# Designing a minibinder against a sigma-70 region 4 protein

How can a small helical binder satisfy a surface that mixes charged groups, exposed backbone and nonpolar side chains? Covering nonpolar surface is generally favorable, but a polar group that loses its water needs a new partner. The site on this target, an RNA polymerase sigma-70 region 4 domain-containing protein, poses that problem.

Target sequence: MTRWSHDVPRWPSGLRDDTPLPYAAWRVLDLVDGKRTLAQIAAHLDLAQEDVERALEQAQSWLGRALRREQPVTEAVLDNVTQALVSVVGPIGEFLIDDALDQVGEGATLSALLGAVAPELDEAHLHQFVRQLRTRRLA

Starting binder: SEEEKERLAREAMRMFADLLPDPDVYAIKLDRYRRMARALVDAGVTDPEEIADRMVELEEEYVRSQ

Computed backbone of the complex, before any changes:
Amino acid sequence: MTRWSHDVPRWPSGLRDDTPLPYAAWRVLDLVDGKRTLAQIAAHLDLAQEDVERALEQAQSWLGRALRREQPVTEAVLDNVTQALVSVVGPIGEFLIDDALDQVGEGATLSALLGAVAPELDEAHLHQFVRQLRTRRLA
Amino acid sequence: SEEEKERLAREAMRMFADLLPDPDVYAIKLDRYRRMARALVDAGVTDPEEIADRMVELEEEYVRSQ
Repeated sequence: MTRWSHDVPRWPSGLRDDTPLPYAAWRVLDLVDGKRTLAQIAAHLDLAQEDVERALEQAQSWLGRALRREQPVTEAVLDNVTQALVSVVGPIGEFLIDDALDQVGEGATLSALLGAVAPELDEAHLHQFVRQLRTRRLA
Repeated sequence: SEEEKERLAREAMRMFADLLPDPDVYAIKLDRYRRMARALVDAGVTDPEEIADRMVELEEEYVRSQ
């Protein structure tokens, strides 16, 4: 990928307004119109061009994760997500996953599964679970 | 129209996400927030910024009640 000041970034395929991205990434993406260069975006935001490039790279990484979450949960992913939850709440995590699967059904996306689990966790456990998912590169 | 309601809900979602510091938490609750935004649109709220502000209030109340 070219990183020269004249490079004109494009809106990533599959990006939606509600895609979960860091705030810094959205600030940059809001200025991506297929006409503005990286240097122009950086100038508008009063950022170094390197920071704009980093934000776009982060956006691609987060978008990839978001798109994968919309795929059906595989057995391997399910096992690892269960282990992540058990590490936070103990063995009851297995029951919470089973209950969530019953709620969302066979073939559910990872996004749907996690959305069914989240209401069963208090905020402290939810934040710990989210950190475990990130650390294990699961979501 | 259904298309306009979907657009309003998505616009509100992005405004709501800007008010949350952690995109991982936003992502795990995404379906809940989508339903919340759409319910407000269906109830007749047409200002995306107002929808997002109400979503913050509802989420704070929900968290407090946990």

All structures here are computed, so every effect on binding is a prediction rather than a measurement. Edits always refer to the binder.

## 1. D24E + I28L

D24E + I28L makes the modelled interaction weaker than at the start. In binder helix 2, the longer Glu24 keeps the salt bridges to target Arg65 and Arg134 and adds Arg69, but leaves Trp62. Binder residue 28 shifts from target Leu126, Phe129 and Val130 to Leu114 and Ala118. The altered packing may outweigh the added bridge, and the starting design stays.

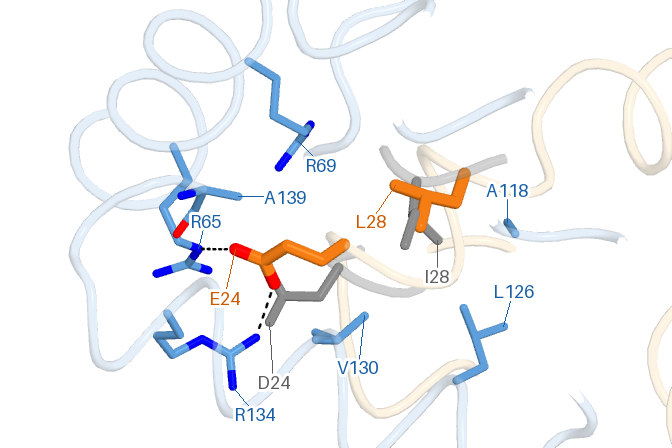
D24E + I28L near target Arg65, Arg69, Val130 and Arg134, with old side chains gray, new ones orange and target residues blue. Each close-up shows one of several predicted models, with close polar atoms joined by dashes; only those that persist from model to model count as bonds in the text.

## 2. K29E + L30Q

With K29E + L30Q, the modelled interaction gets stronger. In helix 2, binder Leu30 only grazes target Asp18 and Pro20, whereas Gln30 hydrogen-bonds to the Asp18 backbone, a plausible use for an amide beside a loop. Binder residue 29 trades its salt bridge to target Glu123 and contact with Leu126 for packing against Ala118. Neither edit is isolated, and both are carried forward.

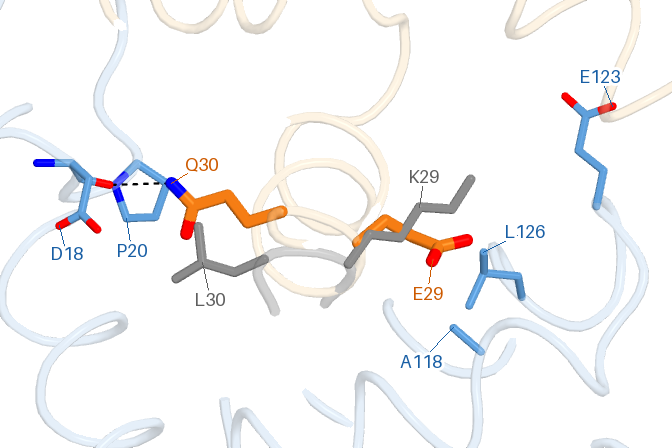
K29E + L30Q with target Asp18, Pro20, Ala118, Glu123 and Leu126.

## 3. R14Y + E29V

R14Y + E29V leaves the modelled interaction much weaker than in design 2, the best design so far. No reliable pose emerges. In helix 1, binder Arg14 bonds to the backbone of target Asp17, lies against Tyr23 and Trp26, and pairs with Asp30. Tyrosine cannot supply that charge, though replacing binder Glu29, which touches target Ala118, may also matter.

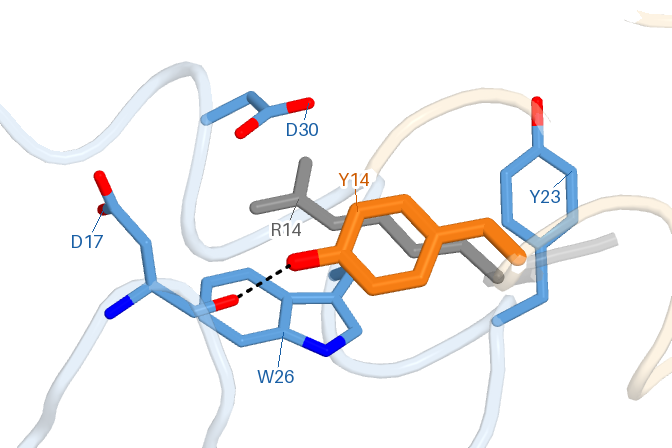
R14Y with target Asp17, Tyr23, Trp26 and Asp30.

## 4. E11V + Q30V

The modelled interaction gets much weaker with E11V + Q30V, and the binder's placement becomes uncertain. Binder Glu11 hydrogen-bonds to target Tyr23, and binder Gln30 to the target's Asp18 backbone. Valine's side chain can make neither bond and suits helices poorly, so either edit could be responsible.

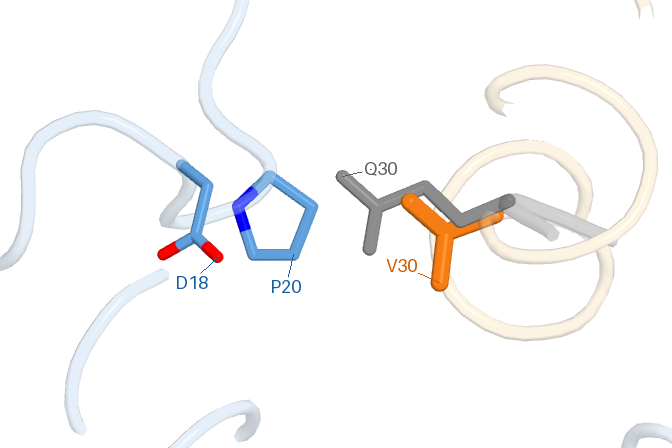
Q30V beside target Asp18 and Pro20.

## 5. V41L + V63L

V41L + V63L weakens the modelled interaction. Binder position 41 has no lasting target contact either way, while position 63, in helix 3, still touches target Glu123. Nearby, binder Gln66 loses its hydrogen bonds to the backbone of target Leu121 and Glu123, suggesting that added bulk displaces the binder's tail.

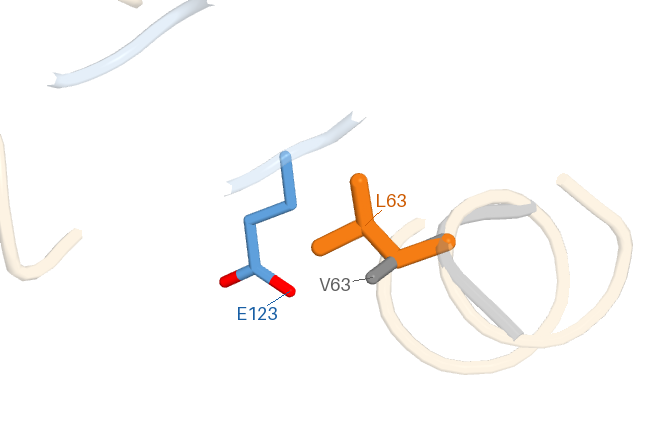
V63L beside target Glu123.

## 6. Y33F + V63I

After Y33F + V63I, the modelled interaction is about the same. Binder residue 33 has no steady target partner in either form, and Ile63 meets target Glu123 as valine does. Binder Glu59 approaches the like charge of Glu123 without an evident net cost. Design 2 remains the best design so far.

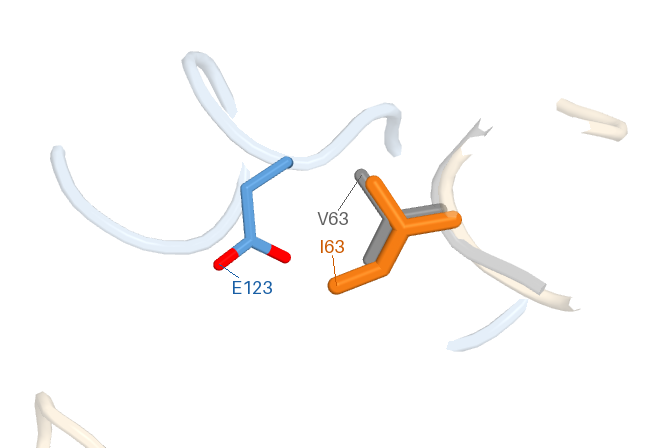
V63I beside target Glu123.

## 7. D18S + I28L

D18S + I28L gives a much weaker modelled interaction, with no dependable pose. Binder Asp18, in helix 1, rests against target Pro22 and Tyr23 and bonds to the Tyr23 backbone, which serine may be too short to reach. The contacts of binder Ile28 with target Leu114 and Val130 are also at stake.

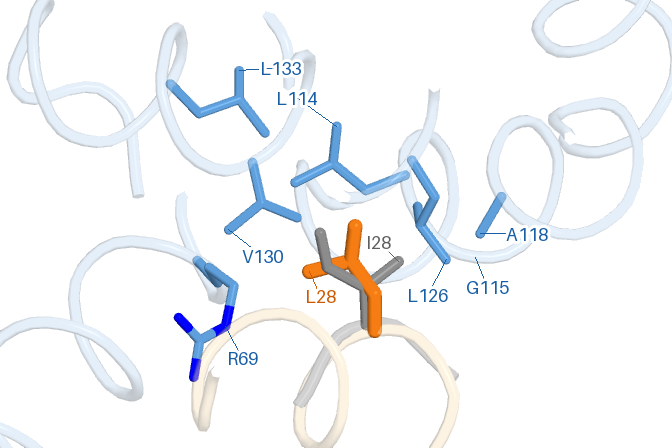
I28L among target Leu114, Ala118, Leu126 and Val130.

## 8. D18M + E29V

With D18M + E29V, the modelled interaction is again much weaker, and the pose is unresolved. Methionine lacks the carboxylate that lets binder Asp18 bond to the target's Tyr23 backbone. However, E29V, beside target Ala118, also appears in design 3, so the loss cannot be assigned to either edit.

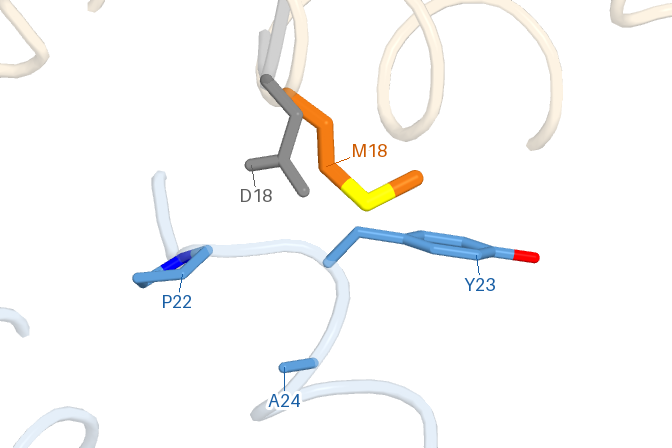
D18M laid onto the earlier design's pose, with target Pro22, Tyr23 and Ala24.

## 9. R10P + D24A

R10P + D24A greatly weakens the modelled interaction, leaving no trustworthy pose. Proline replaces a binder arginine that touches target Asp17, and probably distorts helix 1 because it has no backbone NH. Alanine cannot keep binder Asp24's salt bridges to target Arg65 and Arg134.

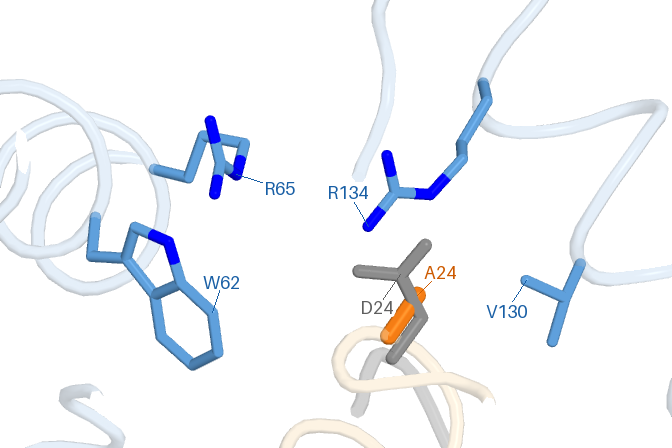
D24A with target Trp62, Arg65, Val130 and Arg134.

## 10. A17F + Y26F

The modelled interaction gets much stronger with A17F + Y26F. Binder Ala17, in helix 1, has no steady target contact, but Phe17 reaches target Pro20, Leu21, Pro22 and Trp62. Proline rings and an indole offer broad nonpolar faces that suit an aromatic ring. Binder residue 26 sheds its hydroxyl and stays against target Pro20.

The new packing is the likeliest explanation, although the edits arrive together. Both are carried forward, making this the best design so far.

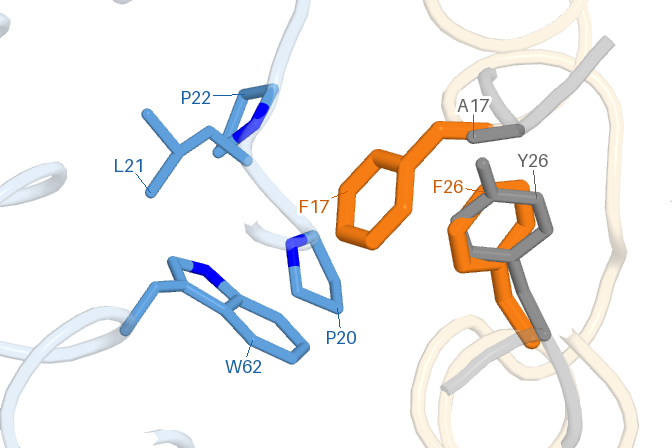
A17F + Y26F with target Pro20, Leu21, Pro22 and Trp62.

## 11. M15F + I28V

M15F + I28V leaves the modelled interaction essentially level with design 10. Binder Phe15 covers target Tyr23 as methionine does, though binder Glu11 stops packing there. Binder Val28 keeps target Leu114 and adds Val130. These nonpolar exchanges appear roughly equivalent, and neither is kept.

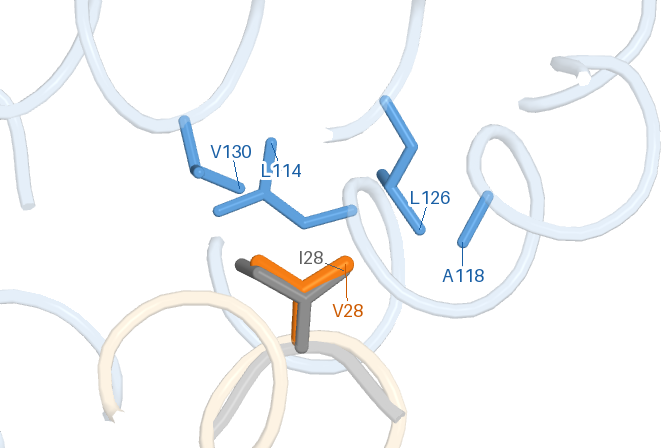
I28V with target Leu114, Ala118, Leu126 and Val130.

## 12. V25A + F26M

A weaker modelled interaction follows V25A + F26M. Binder residue 25 only skims the target before and after, but Met26 fails to hold the contact that Phe26 makes with target Pro20. A rigid ring probably covers that proline better than a flexible chain.

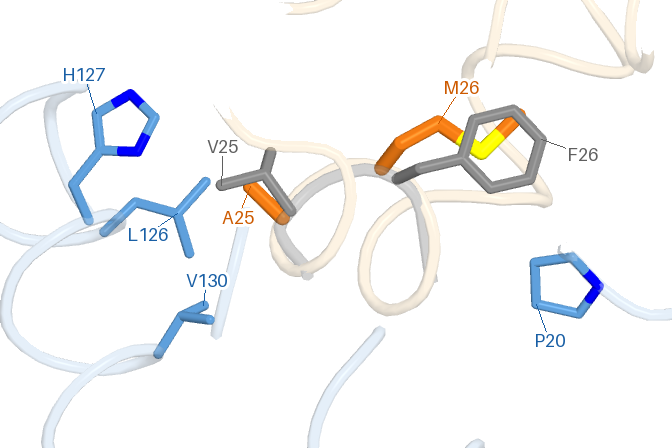
V25A + F26M with target Pro20, Leu126, His127 and Val130.

## 13. M15F + A27Q

M15F + A27Q makes the modelled interaction much weaker. Binder Ala27 touches target Arg69, and Gln27 adds Pro20, Trp62 and a hydrogen bond from its own backbone to Arg69. Binder residue 15 still meets target Tyr23, but binder Glu11 loses both its bond and its packing there. Since M15F is tolerated in design 11, crowding by glutamine is a reasonable suspicion. Added contacts need not mean a better fit.

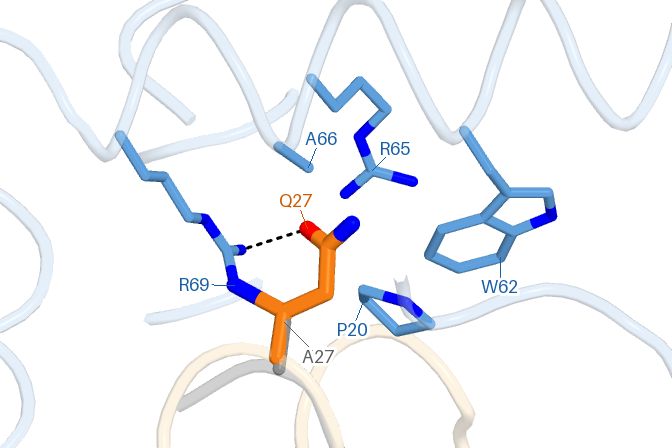
A27Q with target Pro20, Trp62, Arg65 and Arg69.

## 14. D24F + V25D

The modelled interaction hardly changes with D24F + V25D. Binder residue 24 exchanges salt bridges to target Arg65 and Arg134 for packing against those arginines and Trp62. Binder residue 25, previously marginal, hydrogen-bonds to target His127, and binder Ile28 gains nonpolar contacts. These gains may offset the lost charge pairing. Design 10 stays.

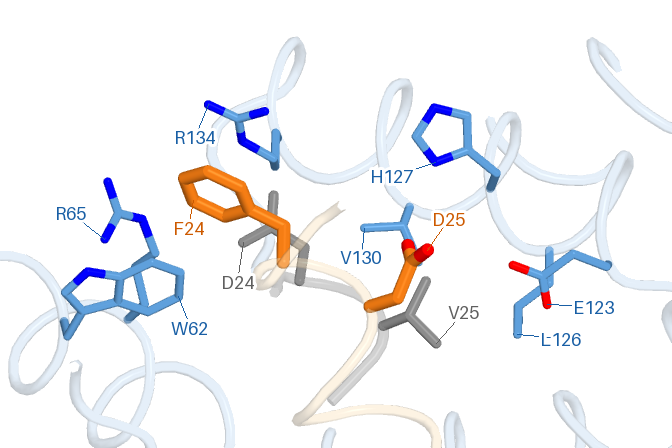
D24F + V25D with target Trp62, Arg65, His127 and Arg134.

## 15. I28L + E29M

I28L + E29M yields a similar modelled interaction and is not kept. Binder Leu28 retains target Leu114 and adds Ala118, Phe129 and Leu133, while binder residue 29 moves from target Leu126 to Ala118 and Pro119. The contacts do not explain why this broader packing brings no gain.

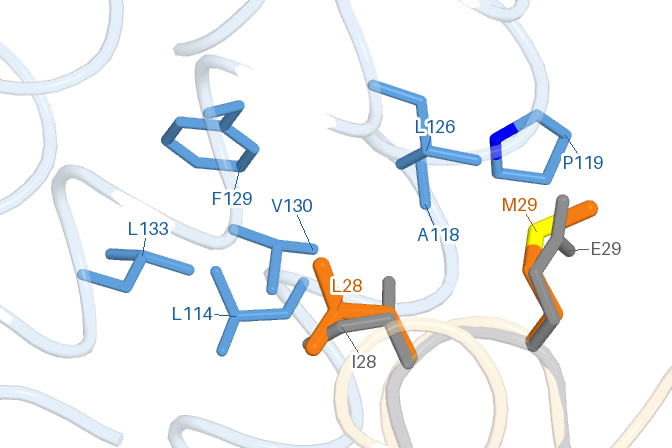
I28L + E29M with target Leu114, Ala118, Pro119, Phe129 and Leu133.

## 16. Q30A + V63I

With Q30A + V63I, the modelled interaction gets weaker. Binder Ala30 cannot bond to the target's Asp18 backbone, and binder Arg10 loses its salt bridge to target Asp17. V63I preserves contact with target Glu123 and is tolerated in design 6, which points toward the missing amide.

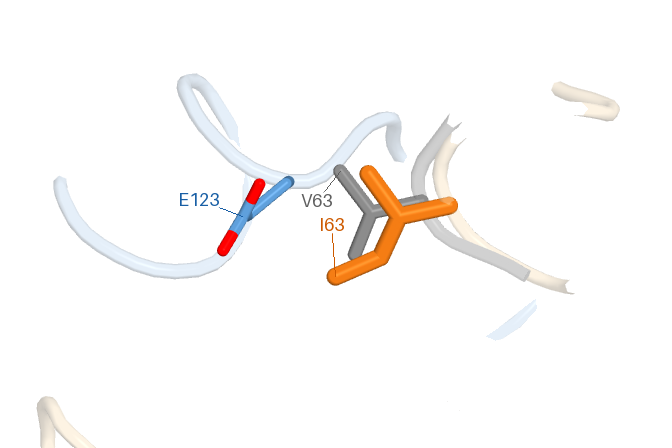
V63I next to target Glu123.

## 17. D24E + Q30L

D24E + Q30L sharply weakens the modelled interaction. Binder Glu24 still pairs with target Arg65 and Arg134, but binder Leu30 merely brushes target Asp18, without the backbone bond. That loss fits designs 4 and 16, although D24E also accompanies a decline in design 1 and may contribute.

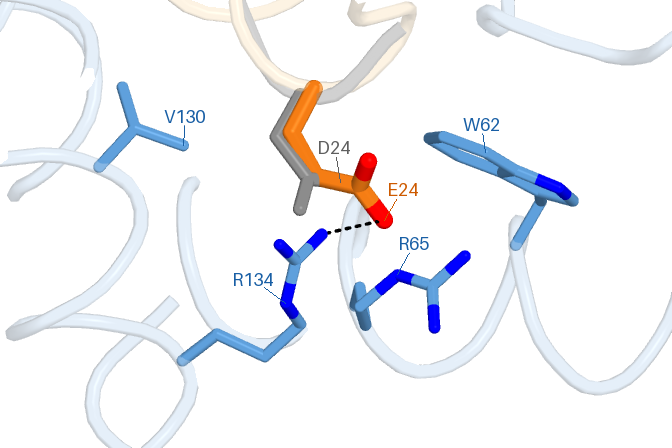
D24E with target Trp62, Arg65, Val130 and Arg134.

## 18. F26Y + A43Q

The modelled interaction is weaker after F26Y + A43Q. Binder residue 26 still lies against target Pro20, and binder residue 43 has no steady contact either way. The salt bridge between binder Arg10 and target Asp17 disappears. The restored hydroxyl may be unfavorable, but the local contacts do not show why.

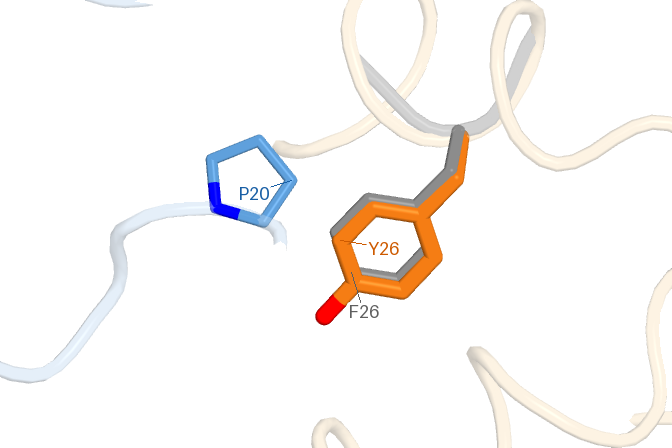
F26Y beside target Pro20.

## 19. D18Y + Q66Y

D18Y + Q66Y produces a much weaker modelled interaction, and the binder cannot be placed reliably. Bulky rings replace binder Asp18, which bonds to the target's Tyr23 backbone, and terminal Gln66, which bonds to the backbone of target Leu121 and Glu123. Disrupting either attachment could account for the decline.

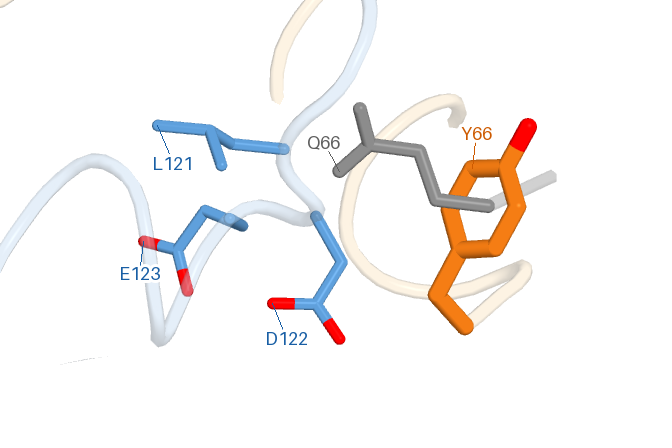
Q66Y laid onto the earlier design's pose, with target Leu121, Asp122 and Glu123.

## What the target asks of a binder

Design 10 is the best overall. It carries A17F + Y26F + K29E + L30Q, its interface is confidently predicted, and its modelled interaction is much stronger than at the start.

Final binder: SEEEKERLAREAMRMFFDLLPDPDVFAIEQDRYRRMARALVDAGVTDPEEIADRMVELEEEYVRSQ

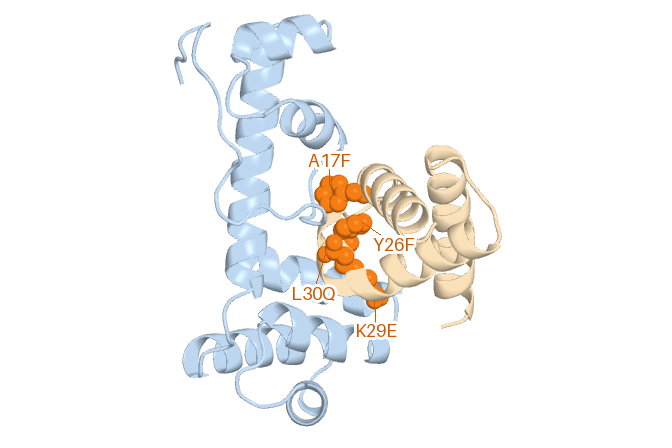
The final complex, with the target pale blue, the binder pale orange and side chains that differ from the start as orange spheres.

The predictions favor aromatic packing around the target's proline-containing loop, with binder Phe17 against target Pro20, Leu21, Pro22 and Trp62, and binder Phe26 against Pro20. Around this patch they favor polar partners: binder Gln30 and Asp18 for the backbone of target Asp18 and Tyr23 respectively, binder Arg14 for target Asp30, and binder Glu11 for target Tyr23. Binder Gln66 bonds to the target's Leu121 and Glu123 backbone. Because the edits come in pairs, these individual roles are inferences.

Facing the target's arginines, binder position 24 accepts aspartate, or phenylalanine when accompanied by Asp25. Nonpolar swaps at binder positions 15, 28 and 63 bring no predicted gain. The predictions favor keeping binder residue 27 small, and avoiding proline within helix 1, glutamate at 24, methionine at 26, valine at 29, and replacement of the side chains that hydrogen-bond to the target's backbone.